# A helical minibinder against PqiC

An arginine projects from one helix of PqiC, a membrane integrity-associated transporter subunit of Gammaproteobacteria, placing a positive charge beside small alanine and valine side chains. The starting minibinder lay across this site with its second and third helices. All structures and outcomes here reflect a computed view of the interface, not laboratory measurement.

Target sequence: MKKKLLRNLLPLALVLFAGCASSPPSRFYVLTPEASGKQLANTSDLTLGVGPVRLVAYLERPQIVSRDSANQIRVEEFERWGGTLEGNITWVLAENLSRLLGTGAVVTYPWERVVETDYQIALDIRRFDPGSDGQVQLSVQWRVIGKDGSALYAIERSEFSEPVAGSGFAAQVAAQSRVLARLSEAIAARIGVLRSGSRSLSDS

Starting binder: SVERAVMYLLPRMDEEQQGAALEIKAFARDNPGDPSAIDLATRLLRELAATDKKVQRAYEEFLEREAAQ

In silico complex, binder last:
Amino acid sequence: MKKKLLRNLLPLALVLFAGCASSPPSRFYVLTPEASGKQLANTSDLTLGVGPVRLVAYLERPQIVSRDSANQIRVEEFERWGGTLEGNITWVLAENLSRLLGTGAVVTYPWERVVETDYQIALDIRRFDPGSDGQVQLSVQWRVIGKDGSALYAIERSEFSEPVAGSGFAAQVAAQSRVLARLSEAIAARIGVLRSGSRSLSDS
Amino acid sequence: SVERAVMYLLPRMDEEQQGAALEIKAFARDNPGDPSAIDLATRLLRELAATDKKVQRAYEEFLEREAAQ
């Protein structure tokens, strides 16, 4: 009796019946400019440069990232950035600062050598994700650099948080957009202070 | 608070200083209860006041009044 041959055929037959399942489609998300408020009176003539924007390595990916704990992240298979996260942040900051400072002369890194910026805003983003507590956290070092790289006017470390209002990844990305608006307001306020101090000295 | 300080200083400021101060106020308003944002807004306001002796003296007077409460 050849029991060994029949036993080996049964596992092979089971492999042949592995089903096909369709994968769900990927969803793509973009950040949006959420800054609002009055334009500053003394800044509409400024030319600004936004960038470089450097991300901590775990954020340099097409997938949306969440934080499960202090030392664990979750990378989403089917929830993705439309374009790059770096590109989304850069564009949103440029648009926010354009609105807040009342200037359309905002360029993004890298720009042509002929472009002379009054201020350059460079960023190192260390955290930008929702945690298990339902809060989006932003940890960022940002710098305000003078004309032609001539001076470092500010170096700041800032932390912002926004609650995720509702469920799903659209709500998470909306909270991330609001956090960037809070950062943009801080940058605009710094530029307003720098501009006010510069004009006072010129007028004396 | 940052809002009270800005409102105290506005009458002593020129138009450009007022614009910067109102941006600081808006930033603080949009970040209520955030110690990091309050710290930055406070430092920005101090730096703004330091650009003009009249404004700086008014800011020191405001701080003395707040400390007396």
């Amino acid at each position: 009796m050849k029991k060994k041959l029949l036993r080996n055929l049964l596992p092979l037959a089971l492999v042949l019946f592995a089903g096909c399942a369709s994968s769900p489609p990927s969803r793509f998300y973009v950040l949006t400019p959420e800054a609002s408020g009055k334009q500053l009176a003394n800044t509409s003539d400024l030319t600004l440069g936004v960038g470089p924007v450097r991300l901590v390595a775990y954020l340099e990916r097409p997938q949306i990232v969440s934080r499960d704990s202090a030392n664990q992240i979750r990378v989403e298979e089917f929830e993705r950035w439309g374009g790059t996260l770096e590109g989304n942040i850069t564009w949103v900051l440029a648009e926010n600062l354009s609105r807040l400072l009342g200037t359309g002369a905002v360029v993004t890194y890298p720009w042509e050598r002929v472009v002379e910026t009054d201020y350059q805003i460079a960023l190192d983003i260390r955290r930008f994700d929702p945690g298990s507590d339902g809060q989006v956290q932003l940890s960022v070092q940002w710098r305000v650099i003078g004309k032609d790289g001539s001076a470092l006017y500010a170096i700041e470390r800032s932390e912002f948080s926004e609650p995720v209002a509702g469920s799903g990844f659209a709500a998470q990305v909306a909270a991330q957009s609001r956090v960037l608006a809070r950062l943009s307001e801080a940058i605009a306020a710094r530029i307003g202070v720098l501009r006010s101090g510069s004009r006072s000295l010129s007028d004396s | 608070s940052v809002e009270r300080a800005v409102m105290y200083l506005l009458p002593r400021m020129d138009e450009e200083q007022q614009g910067a101060a109102l941006e600081i106020k808006a930033f603080a308003r949009d970040n209520p209860g955030d110690p990091s944002a309050i710290d930055l807004a406070t430092r920005l306001l101090r730096e703004l006041a330091a650009t003009d002796k009249k404004v700086q003296r008014a800011y020191e007077e405001f701080l003395e009044r707040e400390a007396a409460q």

Each design was made by editing the parent, the best binder up to that point, and was compared with it.

## The two binder helices

Glu23Tyr/Leu40Lys produced weaker predicted binding. Binder Glu23 had rested against target Leu40, Ala188 and Ala189, while the binder's own Leu40 had grazed target residues including Trp142 and Arg190. The variant could not be placed reliably. A bulky ring over the alanines or a positive charge near Arg190 may have been responsible.

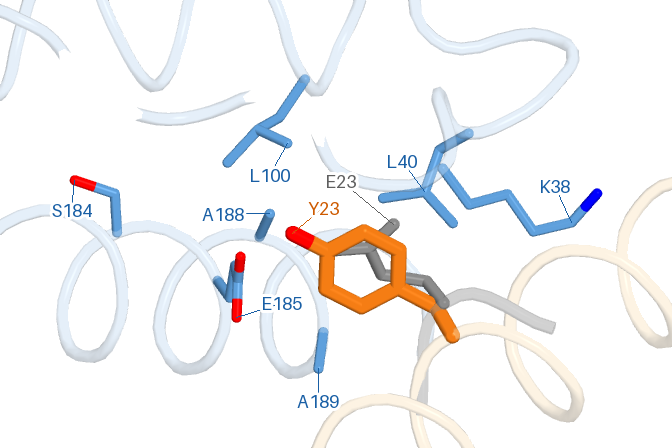
Glu23Tyr near target Leu40, Ala188 and Ala189, with the old side chain gray, the new one orange and target residues blue. In every panel, a dashed line is a polar contact in that particular model; the text follows the consensus of the predictions, so the two can differ.

Adding Ser36His/Glu47Asp was expected to weaken binding. In the parent, Ser36 had brushed target Glu159, and Glu47 had formed a salt bridge with target Arg190. No dependable complex emerged. The shorter aspartate may have reached the arginine poorly, although the histidine could also have contributed.

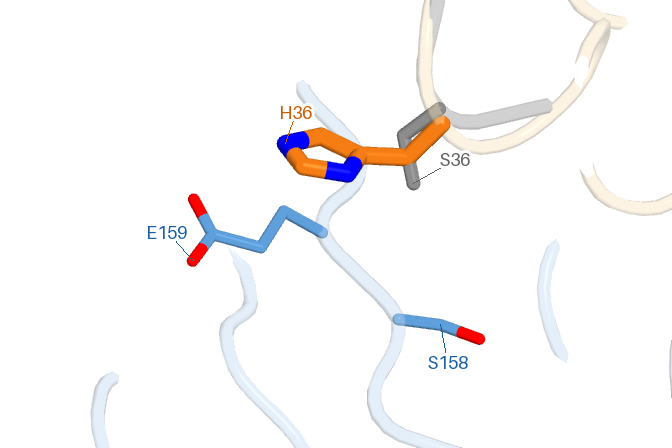
Ser36His beside target Ser158 and Glu159.

With Phe27Leu, predicted affinity rose sharply. The phenylalanine had lain against target Phe160, Glu185 and Ala186, whereas leucine touched only Ala186. Nearby, binder Asn31 gained contact with target Phe160, and binder Ser36 formed a hydrogen bond to the backbone of target Glu159. The smaller side chain probably let this region settle closer. This design became the parent.

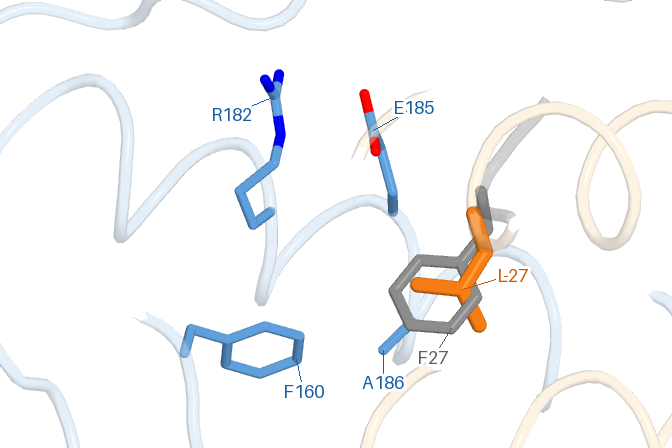
Phe27Leu among target Phe160, Glu185 and Ala186.

Ser36Glu/Leu44Met produced much weaker modelled binding. The edits replaced the serine bonded to target Glu159 and a leucine seated on target Ala189, Arg190 and Val193, and the binder's position became uncertain. Repulsion between glutamates and a poorer fit of unbranched methionine were both plausible causes.

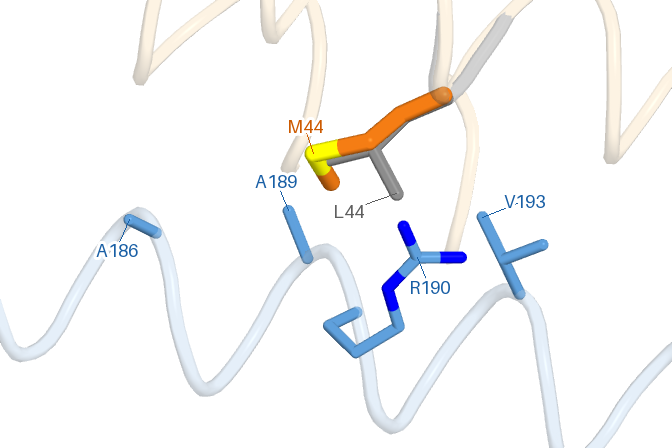
Leu44Met beside target Ala189, Arg190 and Val193.

Adding Leu27Tyr/Asp30Glu was predicted to make binding far weaker. Binder Leu27 had contacted target Ala186, and binder Asp30 had lain against target Arg182 and the like-charged Glu185. The new arrangement was unresolved. Tyrosine may have restored the crowding suspected with phenylalanine, but its effect could not be separated from that of the longer acid.

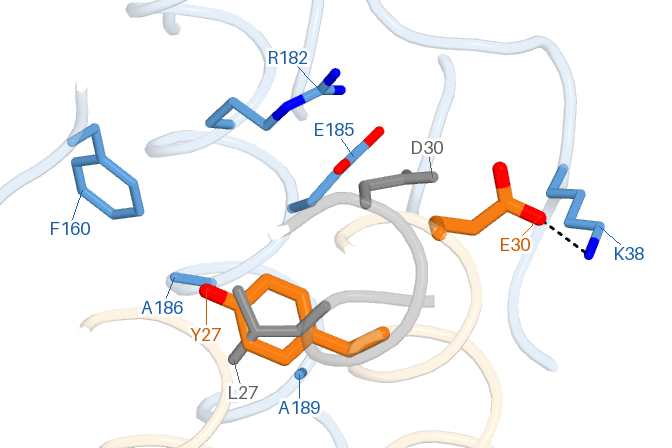
Leu27Tyr/Asp30Glu near target Phe160, Arg182, Glu185 and Ala186.

With Glu47Gln, computed affinity fell steeply, and no reliable binding mode remained. Glutamine has nearly the shape of glutamate but lacks its charge, so this lone edit suggested that the salt bridge to target Arg190 was an important anchor.

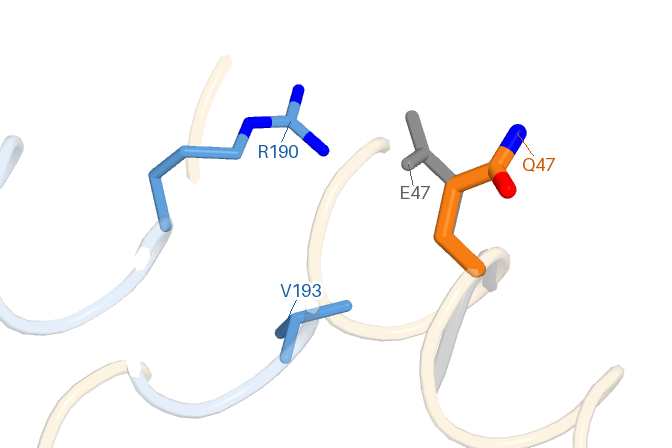
Glu47Gln beside target Arg190 and Val193.

## Helix 2 and the end of the target helix

Glu16Arg/Glu23Leu produced much tighter predicted binding. Binder position 16 gave up salt bridges with target Arg195 and Arg199 for a hydrogen bond to the Arg195 backbone, despite the like charges. Binder Leu23 kept the contacts with target Ala188 and Ala189 and added target Leu40 and Ala41. Leucine plausibly suited this nonpolar patch because burying a carboxylate strips it of water. Both edits were carried forward.

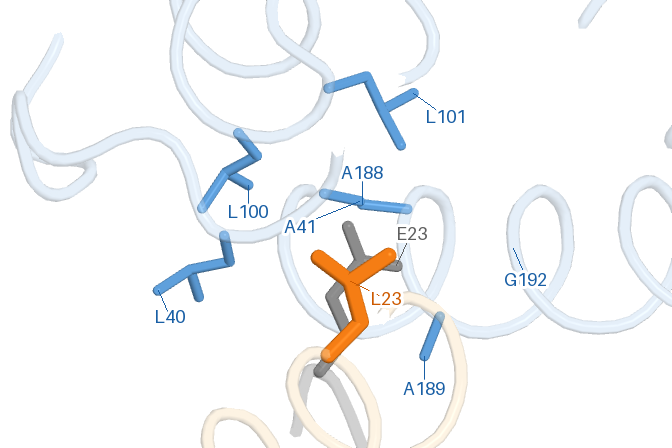
Glu23Leu among target Leu40, Ala41, Ala188 and Ala189.

Adding Arg16Glu/Leu22Arg made essentially no difference to expected binding, and the parent was retained. Binder Glu16 recovered its salt bridges, while position 22 lost a glancing contact with target Leu40. Unless these edits offset each other, the preceding gain owed more to Leu23 than to Arg16.

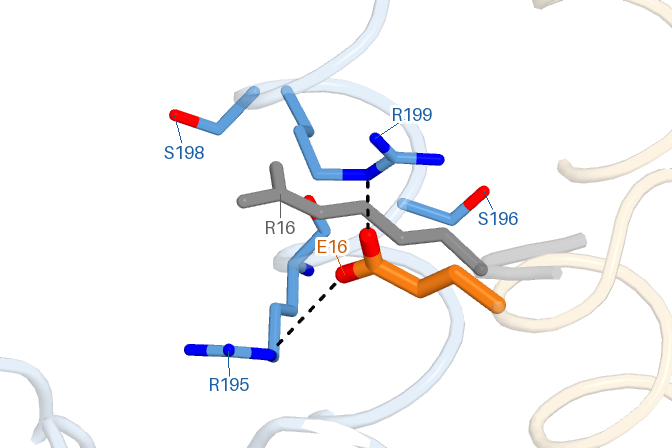
Arg16Glu near target Arg195, Ser196 and Arg199.

## Helix 3 and the loop leading into it

With Asp34Asn/Thr51Gln, modelled affinity rose. Binder Asp34 had only skimmed the target strand, but Asn34 hydrogen-bonded to its backbone at Glu159. Binder Thr51 had lacked a steady partner, whereas the longer Gln51 formed hydrogen bonds with target Ser196 and the backbone of Val193 and Gly197. Either amide could have supplied the gain, and both entered the parent.

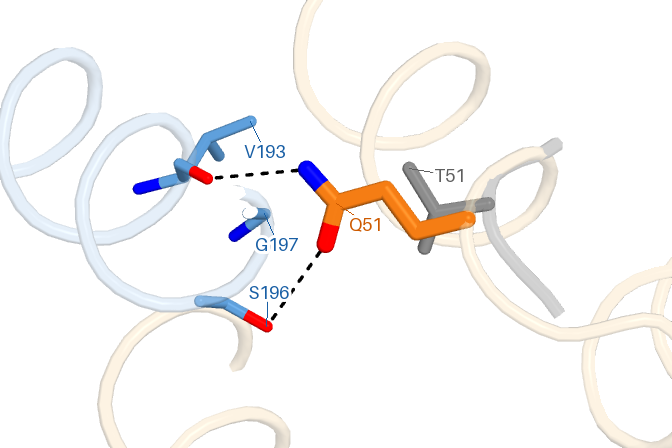
Thr51Gln beside target Val193, Ser196 and Gly197.

Leu22Glu/Arg43Asp left predicted binding about the same and was not kept. Binder position 22 still only grazed target Leu40. Replacing binder Arg43 removed a salt bridge with target Glu156, but also removed a positive charge near target Arg190, and binder Arg16 gained a salt bridge with target Asp45. These changes may have balanced out.

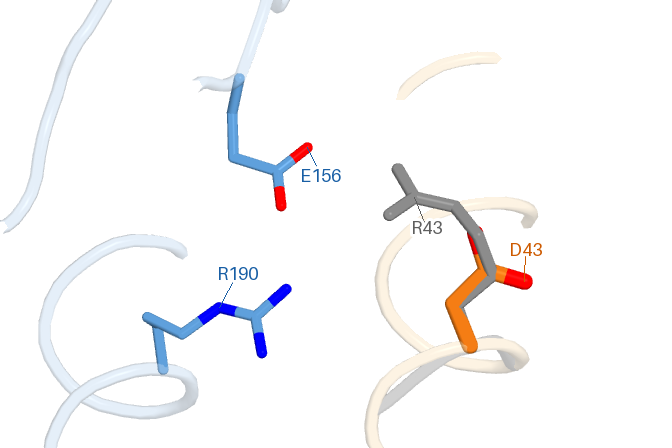
Arg43Asp near target Glu156 and Arg190.

Adding Leu40Ile/Glu47His was expected to weaken binding greatly. Binder Leu40 had rested on target Glu156 and Ala186, and binder Glu47 had paired with target Arg190. The variant had no trustworthy placement. Loss of the negative charge fitted the Glu47Gln result, although the differently branched isoleucine might have added a penalty.

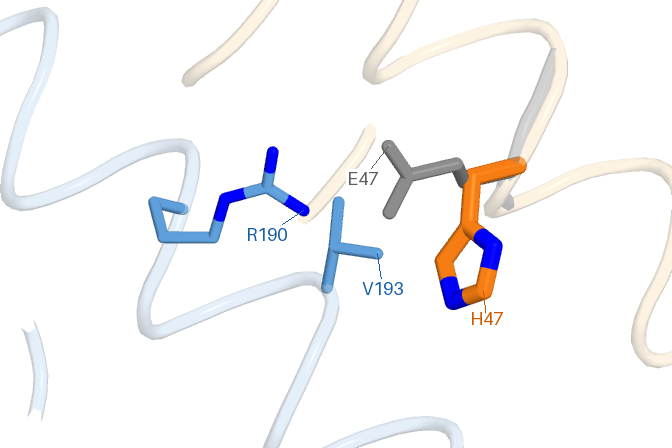
Glu47His beside target Arg190 and Val193.

## Across the target helix and its margins

With Glu15Gly/Leu23Glu, computed affinity fell a long way. Binder Glu15 had scarcely reached target Asn42, whereas Leu23 had covered target Leu40, Ala188 and Ala189. No convincing complex was obtained. Returning a charge to that nonpolar patch was a likely cause, though glycine could also have loosened helix 2.

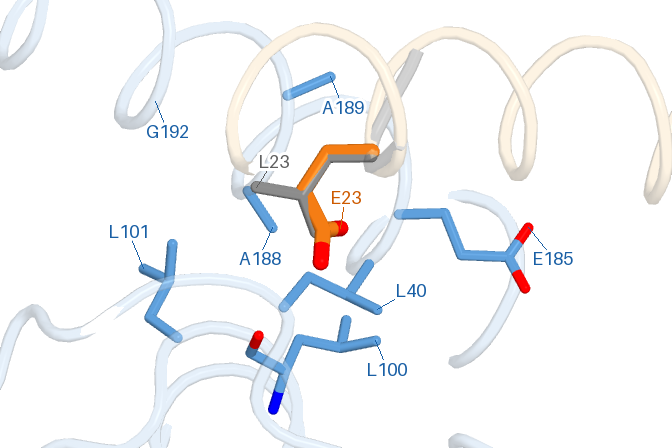
Leu23Glu near target Leu40, Ala188 and Ala189.

Gln51Arg produced largely unaltered binding in the prediction, so glutamine stayed. The arginine kept contact with target Gly197 but lost the glutamine's hydrogen bonds. Those bonds therefore seemed dispensable, and the earlier gain may have come from Asn34 or simply from a longer side chain at binder position 51.

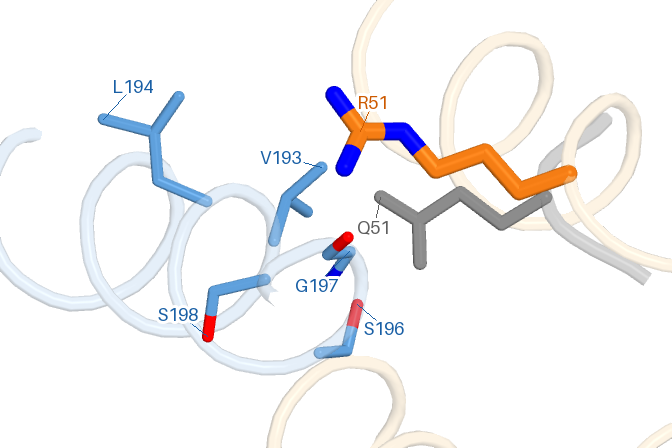
Gln51Arg beside target Val193, Ser196 and Gly197.

Adding Gly19Ile/Leu44Asp was predicted to make little difference, and the parent stood. Binder Ile19 rested on target Ala41, which glycine had hardly reached. Binder Asp44 lost the leucine's contact with target Ala189, kept that with Val193 and formed a salt bridge with Arg190, while binder Glu47 lost its own. This handover may explain why an acid was tolerated in place of leucine.

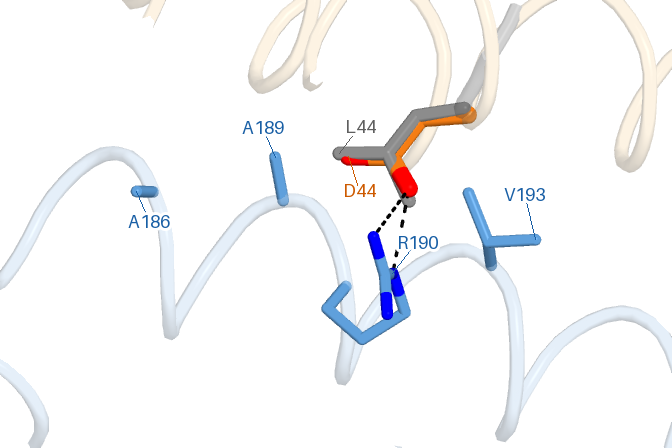
Leu44Asp among target Ala189, Arg190 and Val193.

With Asp14Asn/Glu15Lys, modelled affinity stayed about where it was, and neither edit was kept. Binder position 14 lost its salt bridge with target Arg199, and position 15 its faint contact with target Asn42. Binder Arg16 regained a hydrogen bond to the backbone of target Arg195. That may have compensated, or the peripheral salt bridge may have been worth little.

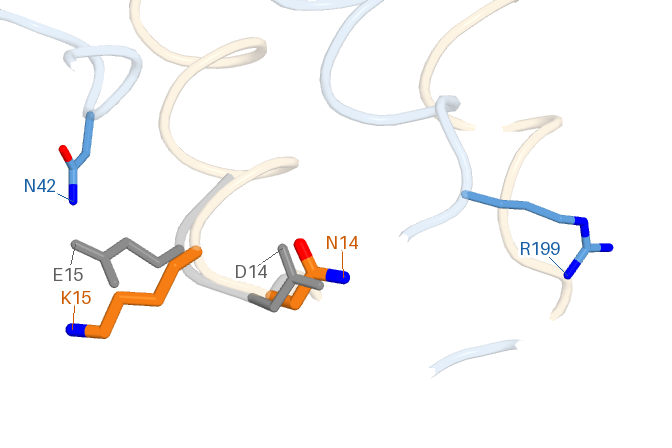
Asp14Asn/Glu15Lys near target Asn42 and Arg199.

## The whole interface

The best design carried Glu16Arg/Glu23Leu/Phe27Leu/Asp34Asn/Thr51Gln and was predicted to bind far more tightly than the start.

Final binder: SVERAVMYLLPRMDERQQGAALLIKALARDNPGNPSAIDLATRLLRELAAQDKKVQRAYEEFLEREAAQ

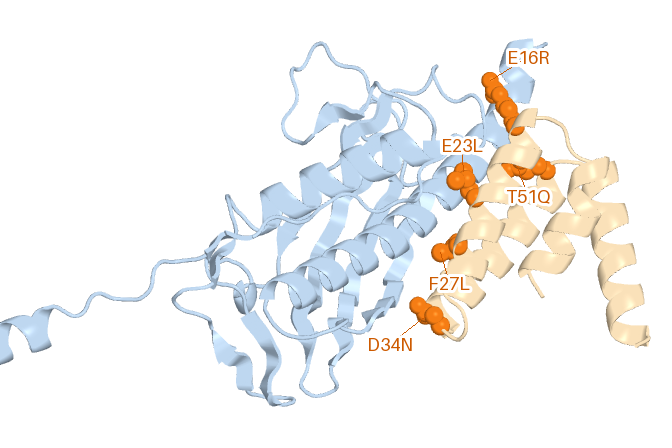
The final complex, with the target pale blue, the binder pale orange and side chains that differ from the start as orange spheres.

The predictions favored leucines on binder helix 2, at position 23 over target Leu40, Ala188 and Ala189, and at position 27 over target Ala186. They also favored a carboxylate within reach of target Arg190, supplied by binder Glu47 or, in one design, Asp44. The preferred binder met the backbone of target Glu159 with the small, neutral side chains of Asn34 and Ser36, and reached target Gly197 with a long polar residue at position 51. It kept its own Leu40 and Leu44, although neither was tested alone.

Charges at binder positions 14, 16, 22 and 43 appeared to matter less. The predictions argued against an aromatic ring at binder position 27 and against leaving target Arg190 without an acidic partner. Less certainly, because the edits came in pairs, they disfavored glutamate or tyrosine at binder position 23 and histidine or glutamate at position 36.